# Nanobody design review: Massilimicrobiota Hsp90

The target is the molecular chaperone Hsp90 from Massilimicrobiota.

Target sequence, possibly a single domain: MNAKQLDEVVHKTQELIKTPTCCQELKEMAEKWLKSIGSENEALMTQQYMTELKEDIMPIDNLIAFASSKDGQIYFGESKAKEIVRHSQEIQAQGAQYCDCPACAIVEDILKTLEG

Starting nanobody, numbered sequentially along the chain: EVQLVESGGGLVQPGGSLRLSCAASGFTISDHSMSWVRQAPGKGLEWIGRIKISGTTYYNPSLKSLVTISRDNSKNTLYLQMNSLRAEDTATYYCARVRGKFMDEDGYYYYIMDYWGQGTTVTVSS

Backbone model:
């Protein structure tokens, strides 16, 4: 990761931490990563941060498939599952590849930068 | 094909212990976050806990002192150790592979599973 990429990810990570839809686990990992920059632990913490981001990001077609399945209907309840499918298909038709909450959008941007 | 097969359920006395197993095939278990979930008869799903790719575990606070999640990567198997079992722990227990997080418009977030086992039933009765 070059210095320009690092600066972009730092800025986006600071924005992510302030986002209300960012869960506590991701916020904590992001904060640990920020503190690691410039230290001997930077490379390890970058790998751990990237792993966390990939665990958290939600591809829209996987969400549709789960919410449409029998297991997903049990998990969410039938009414909630149908709402999730309808909304997800709507944004997918508009070009979304991932779920559309503000935290997910920032995570997508960070991953694109980290993966080049 | 991806499969998850739970085992180790059965009848147990109150105060007893059980270890449930979840044998995974078609993927490497240490490459994914994995979850345990249960459903008591007539109830909704209750999340028990999750093990992350790193090996870090997170638990439902109401169950934290009673359960332990572990995995054996050489056997491609996930475990749930349960202690001090009570009648209210009677449920079907499922393991699942986690795909990602979804947050709904009300601000509730969910861990989304892409593969789910058929479950193993635990009955706690005197």
């Amino acid at each position: 990761m070059n210095a320009k990429q690092l600066d972009e990810v730092v800025h986006k990570t600071q924005e992510l931490i302030k986002t209300p839809t960012c869960c506590q686990e991701l916020k904590e990992m992001a904060e640990k990563w920020l503190k690691s920059i410039g230290s001997e632990n930077e490379a390890l913490m970058t790998q751990q941060y990237m792993t966390e981001l990939k665990e958290d990001i939600m591809p829209i077609d996987n969400l549709i498939a789960f919410a449409s399945s029998k297991d997903g209907q049990i998990y969410f309840g039938e009414s909630k599952a149908k709402e999730i499918v309808r909304h997800s298909q709507e944004i997918q038709a508009q070009g979304a590849q991932y779920c559309d909450c503000p935290a997910c959008a920032i995570v997508e941007d960070i991953l694109k930068t980290l993966e080049g | 094909e991806v499969q998850l097969v739970e085992s180790g359920g059965g009848l147990v006395q109150p105060g007893g212990s059980l270890r449930l197993s979840c044998a995974a095939s078609g993927f490497t278990i240490s490459d994914h976050s994995m979850s345990w979930v249960r459903q008591a008869p007539g109830k909704g799903l209750e999340w028990i806990g999750r093990i992350k790719i790193s090996g870090t575990t997170y638990y439902n606070p109401s169950l934290k002192s009673l359960v332990t999640i572990s995995r054996d990567n050489s056997k491609n198997t996930l475990y749930l150790q349960m202690n001090s079992l009570r009648a209210e722990d009677t449920a079907t227990y499922y393991c699942a592979r986690v795909r990602g997080k979804f947050m709904d418009e009300d601000g509730y977030y969910y861990y989304i599973m892409d593969y789910w086992g058929q479950g193993t039933t635990v009955t706690v009765s005197s």

All structures and binding effects described here come from computation rather than measurement.

## CDR3 and the surface around target F66

The first variant makes G100M+M103S+Y109T in the binder's CDR3. G100 only grazes target E55 through M58, while M103 rests on target T21 and Y109 on target C23. The variant outperforms the start in silico and becomes the working design, which is replaced only when a variant beats it.

The pose shifts: M100 reaches target F66, and the smaller S103 and T109 keep their predecessors' partners. Binder S33, K52 and S54 gain contacts with target E55, D56 and T51, respectively, while framework L45 leaves target I74 and Y75, and K52 loses target E52. Hydrophobic packing by M100 may help, but its share cannot be separated.

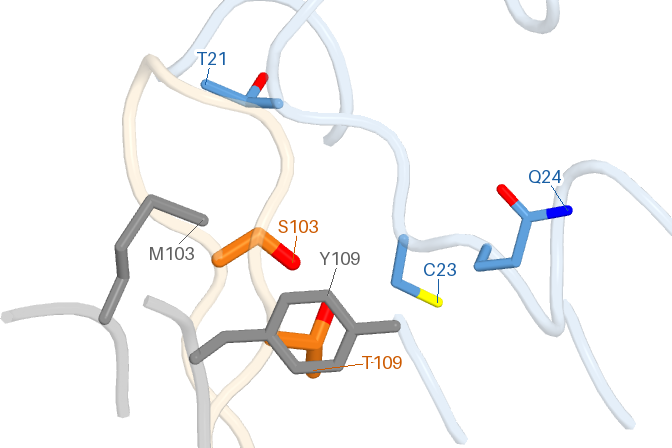
Y109T and M103S near target T21, C23 and Q24, with the old binder laid onto the new pose (old side chains gray, new orange, target blue). Only one of the repeated predictions is pictured each time, with dashes for its possible hydrogen bonds; only those that persist from model to model count as bonds in the text.

Next comes R99V+M100G+Y111G. R99 brushes target F66, M100 packs against it, and Y111 hydrogen-bonds to target E25. Predicted affinity decreases sharply. No reliable pose emerges, plausibly because two glycines remove both a hydrophobic and a polar contact while making the loop more flexible.

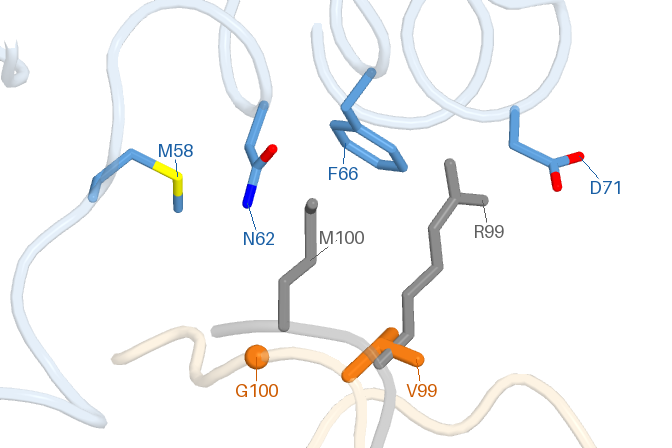
M100G and R99V, laid onto the earlier pose, near target M58, N62 and F66.

R99V+I112V changes two residues beside target F66, which R99 skims and I112 presses against. This pair comes out behind in the prediction. V112 still meets F66, but V99 has no steady partner. In CDR2, K52 gains salt bridges to target E52 and E55, while S54 and T56 lose their hydrogen bonds to E52, so part of the cost may be indirect.

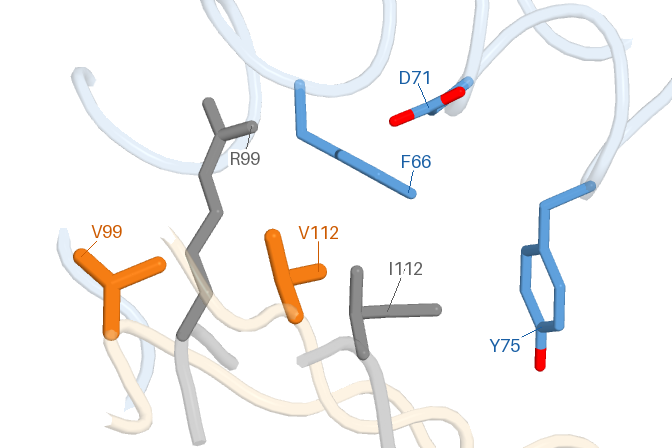
I112V and R99V with target F66, D71 and Y75.

## The contacts around target E25 and D56

R50Y+F102K+Y111H alters two partners of target E25: R50 forms a salt bridge with it and Y111 a hydrogen bond. F102 lies among target M58, L63, F66, Y75 and F76. The variant is expected to reduce affinity greatly, and it cannot be placed with confidence. Putting a charge into that hydrophobic patch and removing one beside E25 could each be costly.

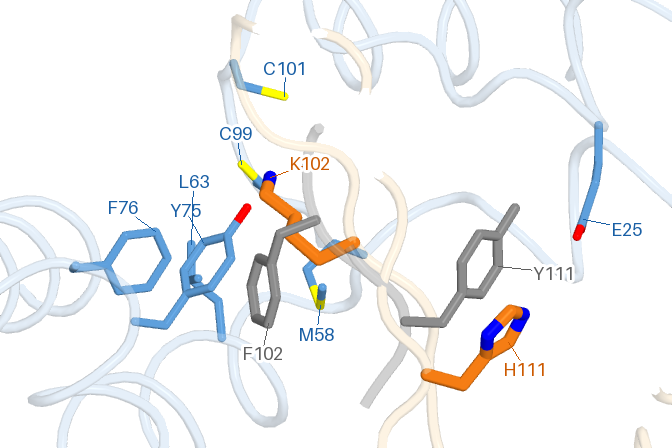
F102K and Y111H with target E25, M58, L63, Y75 and F76.

In Y58N+K101R+Y110F, the outgoing Y58 of CDR2 hydrogen-bonds to target E52 and the E25 backbone and touches E28. K101 lies against target C23 and forms a salt bridge with D56, and Y110 leans on target Y75. The result falls far behind in the prediction, without a dependable pose. Asparagine probably cannot span the tyrosine's contacts, though the two conservative substitutions may also contribute.

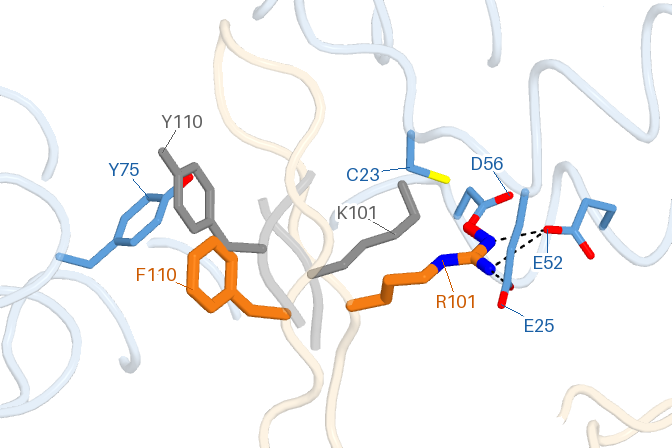
K101R and Y110F with target C23, D56 and Y75.

K101L+S103R replaces the lysine that pairs with target D56 and the serine on target T21. It underperforms by a wide margin in silico. L101 still touches D56, and R103 hydrogen-bonds to that residue's backbone. Leucine cannot balance an aspartate's charge, and the new arginine apparently does not compensate.

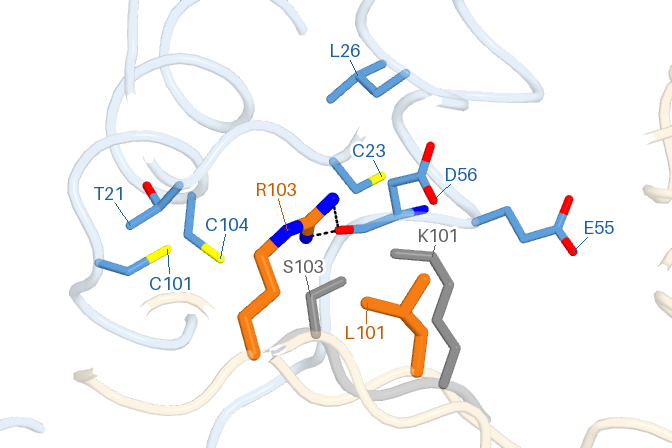
S103R and K101L with target T21, C23 and D56.

S33H+T109L+Y110Q spans CDR1 and CDR3. S33 hydrogen-bonds to target E55, T109 contacts target C23, and Y110 sits against target Y75. A large drop in predicted affinity follows, and the binding mode is uncertain. Histidine may be too bulky for the serine's place, and glutamine offers Y75 no aromatic ring.

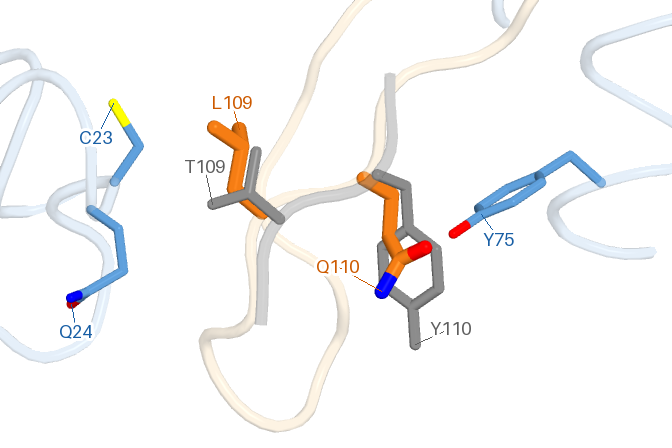
T109L and Y110Q with target C23, Q24 and Y75.

## The hydrophobic patch and the CDR2 contacts

F102R+D104L changes the phenylalanine in the target's hydrophobic patch and an aspartate that only skirts target P20 and T21. Predicted affinity decreases steeply. R102 retains target M58 and Y75 but loses L63, F66 and F76, while L104 picks up Y75. A charged side chain seems a poor replacement for a ring in these nonpolar surroundings.

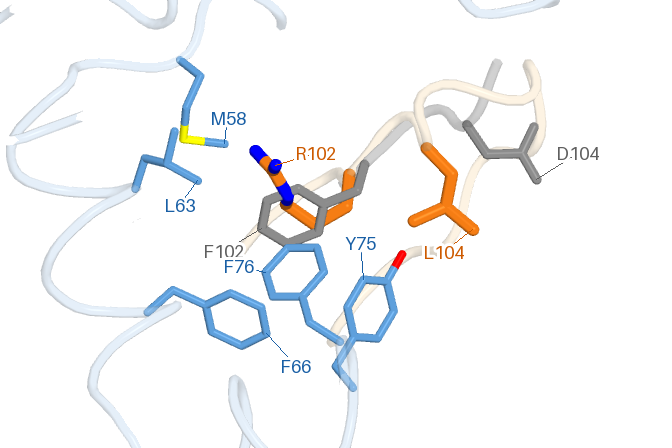
F102R and D104L with target M58, L63, F66, Y75 and F76.

Y58K+S103A+I112L involves Y58's contacts with target E25, E28 and E52, S103's with target T21, and I112's with target F66. In silico, the variant underperforms heavily and yields no trustworthy pose. Although lysine complements the acidic neighbors, the tyrosine's shape and hydrogen bonds may matter more than charge; the other substitutions could share the blame.

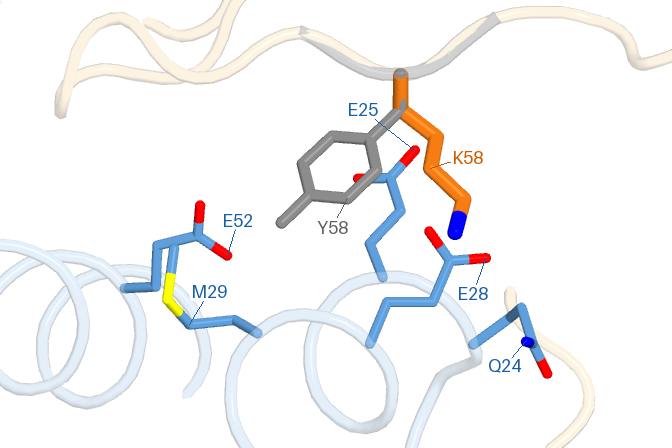
Y58K, laid onto the earlier pose, near target E25, E28 and E52.

With S54N+D104R, the starting contacts are those of S54, which touches target Q48 and T51 and hydrogen-bonds to E52, and the faint ones of D104 with target P20 and T21. Predicted affinity increases, and both substitutions join the working design.

N54 keeps the packing and hydrogen-bonds to the Q48 backbone, while R104 stays peripheral. Binder K52 gains salt bridges to target E52 and E55, as binder T56 and Y58 lose hydrogen bonds to E52. The longer reach of asparagine may help, as may added positive charge near an acidic surface, but neither substitution is tested alone.

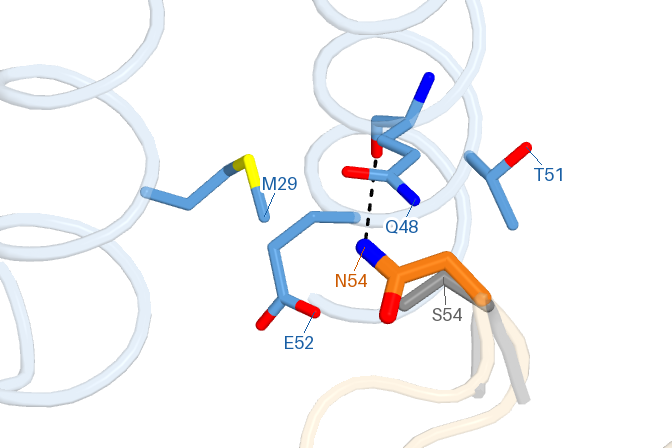
S54N with target M29, Q48, T51 and E52.

## The target's T21–C23 loop and Q48–D56 helix

K101L+S103R is now applied to the updated working design, where K101 still contacts target C23 and D56, and S103 target T21. The pair is expected to reduce affinity substantially. This time no pose is convincing, but losing the lysine's salt bridge remains a plausible cause.

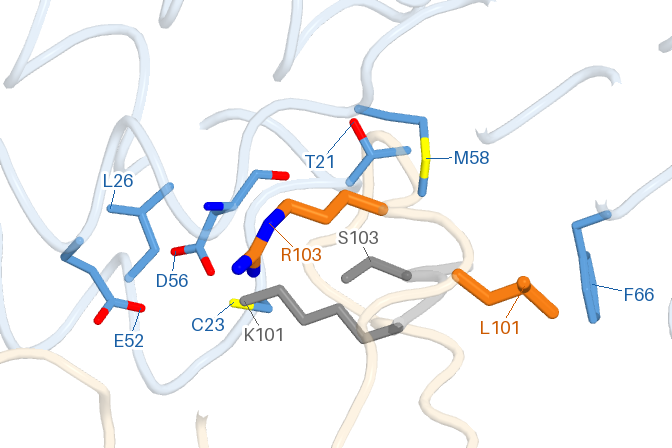
K101L and S103R, laid onto the earlier pose, near target T21, C23 and D56.

S33G+K101L+I112V changes the residues that hydrogen-bond to target E55, pair with target D56 and pack against target F66, respectively. It comes out far behind in the prediction, with its placement unresolved. K101L thus fares poorly without S103R too, which points toward the lysine, although glycine also removes the hydroxyl at position 33.

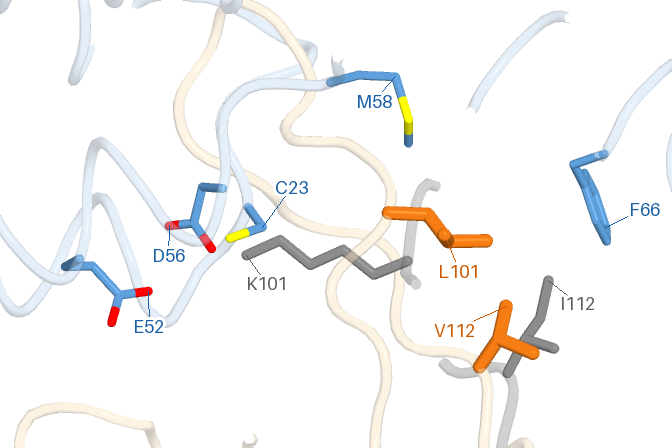
K101L and I112V, laid onto the earlier pose, near target C23, D56 and F66.

In N54L+S103R+Y111G, the old residues supply hydrogen bonds from N54 to the target Q48 backbone and from Y111 to target E25, with S103 on target T21. Predicted affinity decreases markedly. L54 keeps its packing without the hydrogen bond, and G111 makes no lasting contact. R103 reaches target P20, T21, C23 and Y75, yet binder K101 stops packing against target C23 and D56. The added contacts seem not to repay those lost.

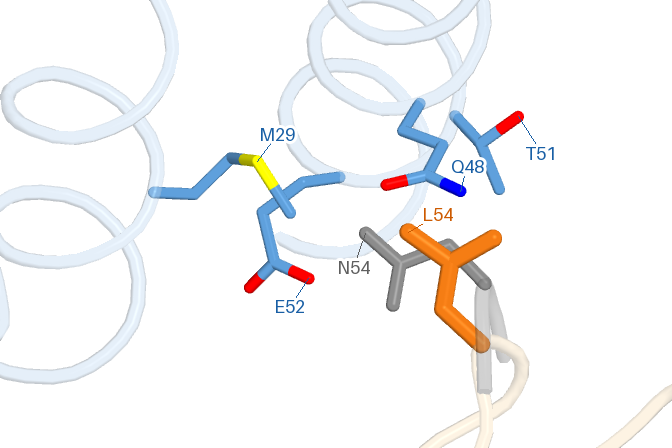
N54L with target M29, Q48, T51 and E52.

I53N+E105W replaces I53, which lies against target T51 and E55 and bonds to E55 through its own backbone, and E105, which hardly reaches target P20 and T21. The variant strongly underperforms in silico. With no reliable pose, contacts cannot explain why; lost nonpolar packing and the bulk of tryptophan are both candidates.

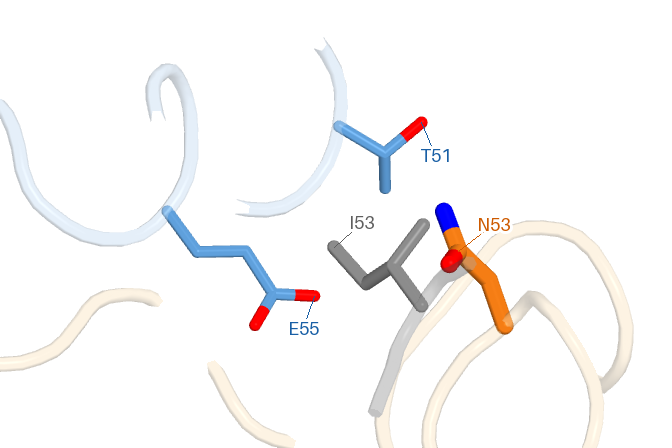
I53N with target T51 and E55.

M100G+K101L restores the starting glycine in place of the methionine on target F66 and exchanges the lysine at target D56. The prediction puts it far behind the working design. In a shifted pose, G100 no longer reaches F66, and L101 touches target C23 and D56 with a backbone hydrogen bond but no salt bridge. Binder N54 also loses target Q48 and T51, suggesting that these CDR3 residues help position CDR2.

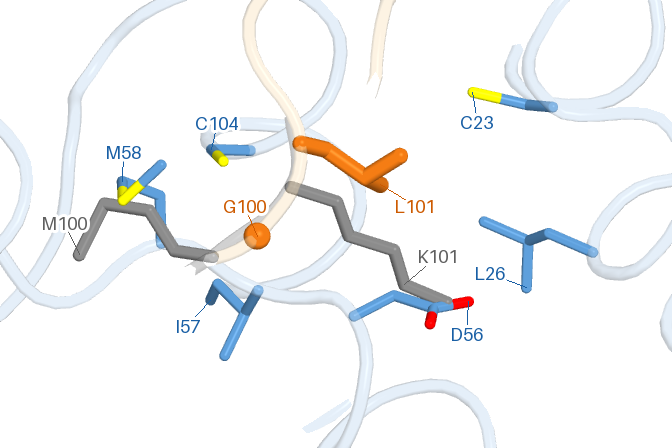
K101L and M100G near target C23, D56 and M58, with the old binder laid onto the new pose.

## Target F76, E25 and Q48

F102L+S103R changes the ring in the target's hydrophobic patch and the serine beside target T21. It is expected to reduce affinity. L102 holds target F66, Y75 and F76 but misses M58 and L63. R103 forms a salt bridge with target D56 as binder K52 loses its own. The setback is milder than in variants with a charge at 102, consistent with leucine partly filling the ring's role.

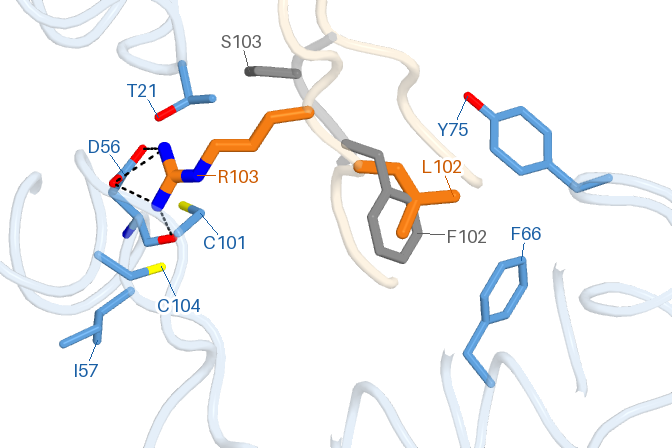
F102L and S103R with target T21, D56, F66 and Y75.

R50E+N54P acts on CDR2, where R50 pairs with target E25 and N54 engages target Q48 and T51. The decrease in predicted affinity is large, and no clear pose results. Glutamate would probably repel E25, while proline cannot donate the asparagine's hydrogen bond and may distort the loop.

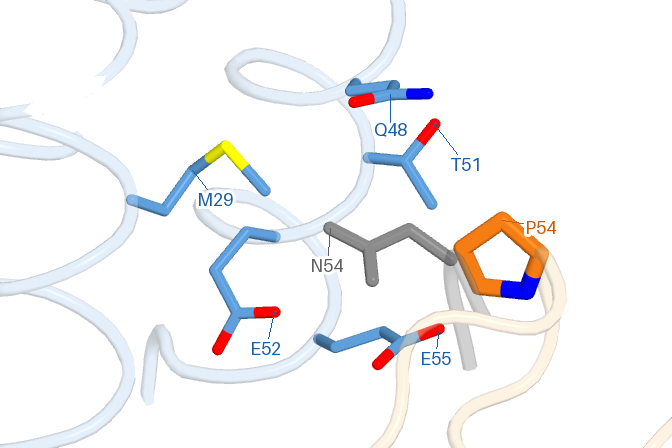
N54P with target Q48, T51 and E52.

N54L+Y111G replaces the hydrogen-bond partners of target Q48 and E25, leaving binder S103 in place. It underperforms severely in silico. L54 again only packs, G111 has no stable contact, and binder Y58 loses its hydrogen bond to the E25 backbone. The earlier loss with this pair therefore does not require S103R, and disrupted hydrogen bonding is a likely cause.

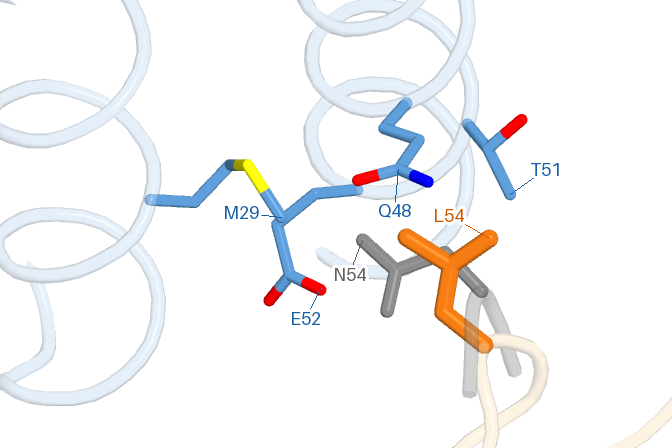
N54L beside target M29, Q48, T51 and E52.

## The whole interface

The best design carries S54N+G100M+M103S+D104R+Y109T. It far outperforms the start in silico, and its interface is predicted with moderate confidence.

Final sequence: EVQLVESGGGLVQPGGSLRLSCAASGFTISDHSMSWVRQAPGKGLEWIGRIKINGTTYYNPSLKSLVTISRDNSKNTLYLQMNSLRAEDTATYYCARVRMKFSREDGYTYYIMDYWGQGTTVTVSS

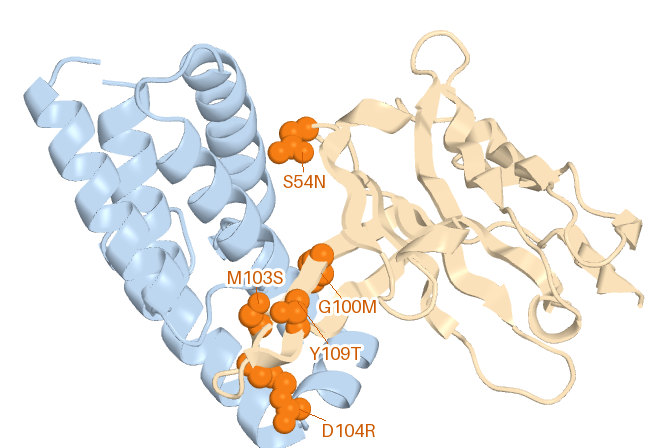
The final complex, with the target pale blue, the binder pale orange and side chains that differ from the start as orange spheres.

The predictions favor a binder that covers the target's hydrophobic patch with CDR3. An aromatic F102 spans target M58, L63, F66, Y75 and F76, supported by nonpolar M100 and I112 on target F66 and by Y110 on target Y75. Small S103 and T109 suffice against target T21 and C23.

On the acidic surface, they favor positive charges and hydrogen-bond donors: R50, Y58 and Y111 at target E25, K101 at target D56, S33 at target E55, and K52 among target E25, E52, E55 and D56. Nonpolar I53 and polar N54 extend the contact along that helix to target T51 and Q48.

The predictions disfavor variants that put a charge at 102, leucine at 101, arginine at 103 or glycine at 100 or 111, and those that replace R50 or Y58 or put leucine or proline at 54. Every variant combines substitutions, so these preferences for individual positions remain inferences.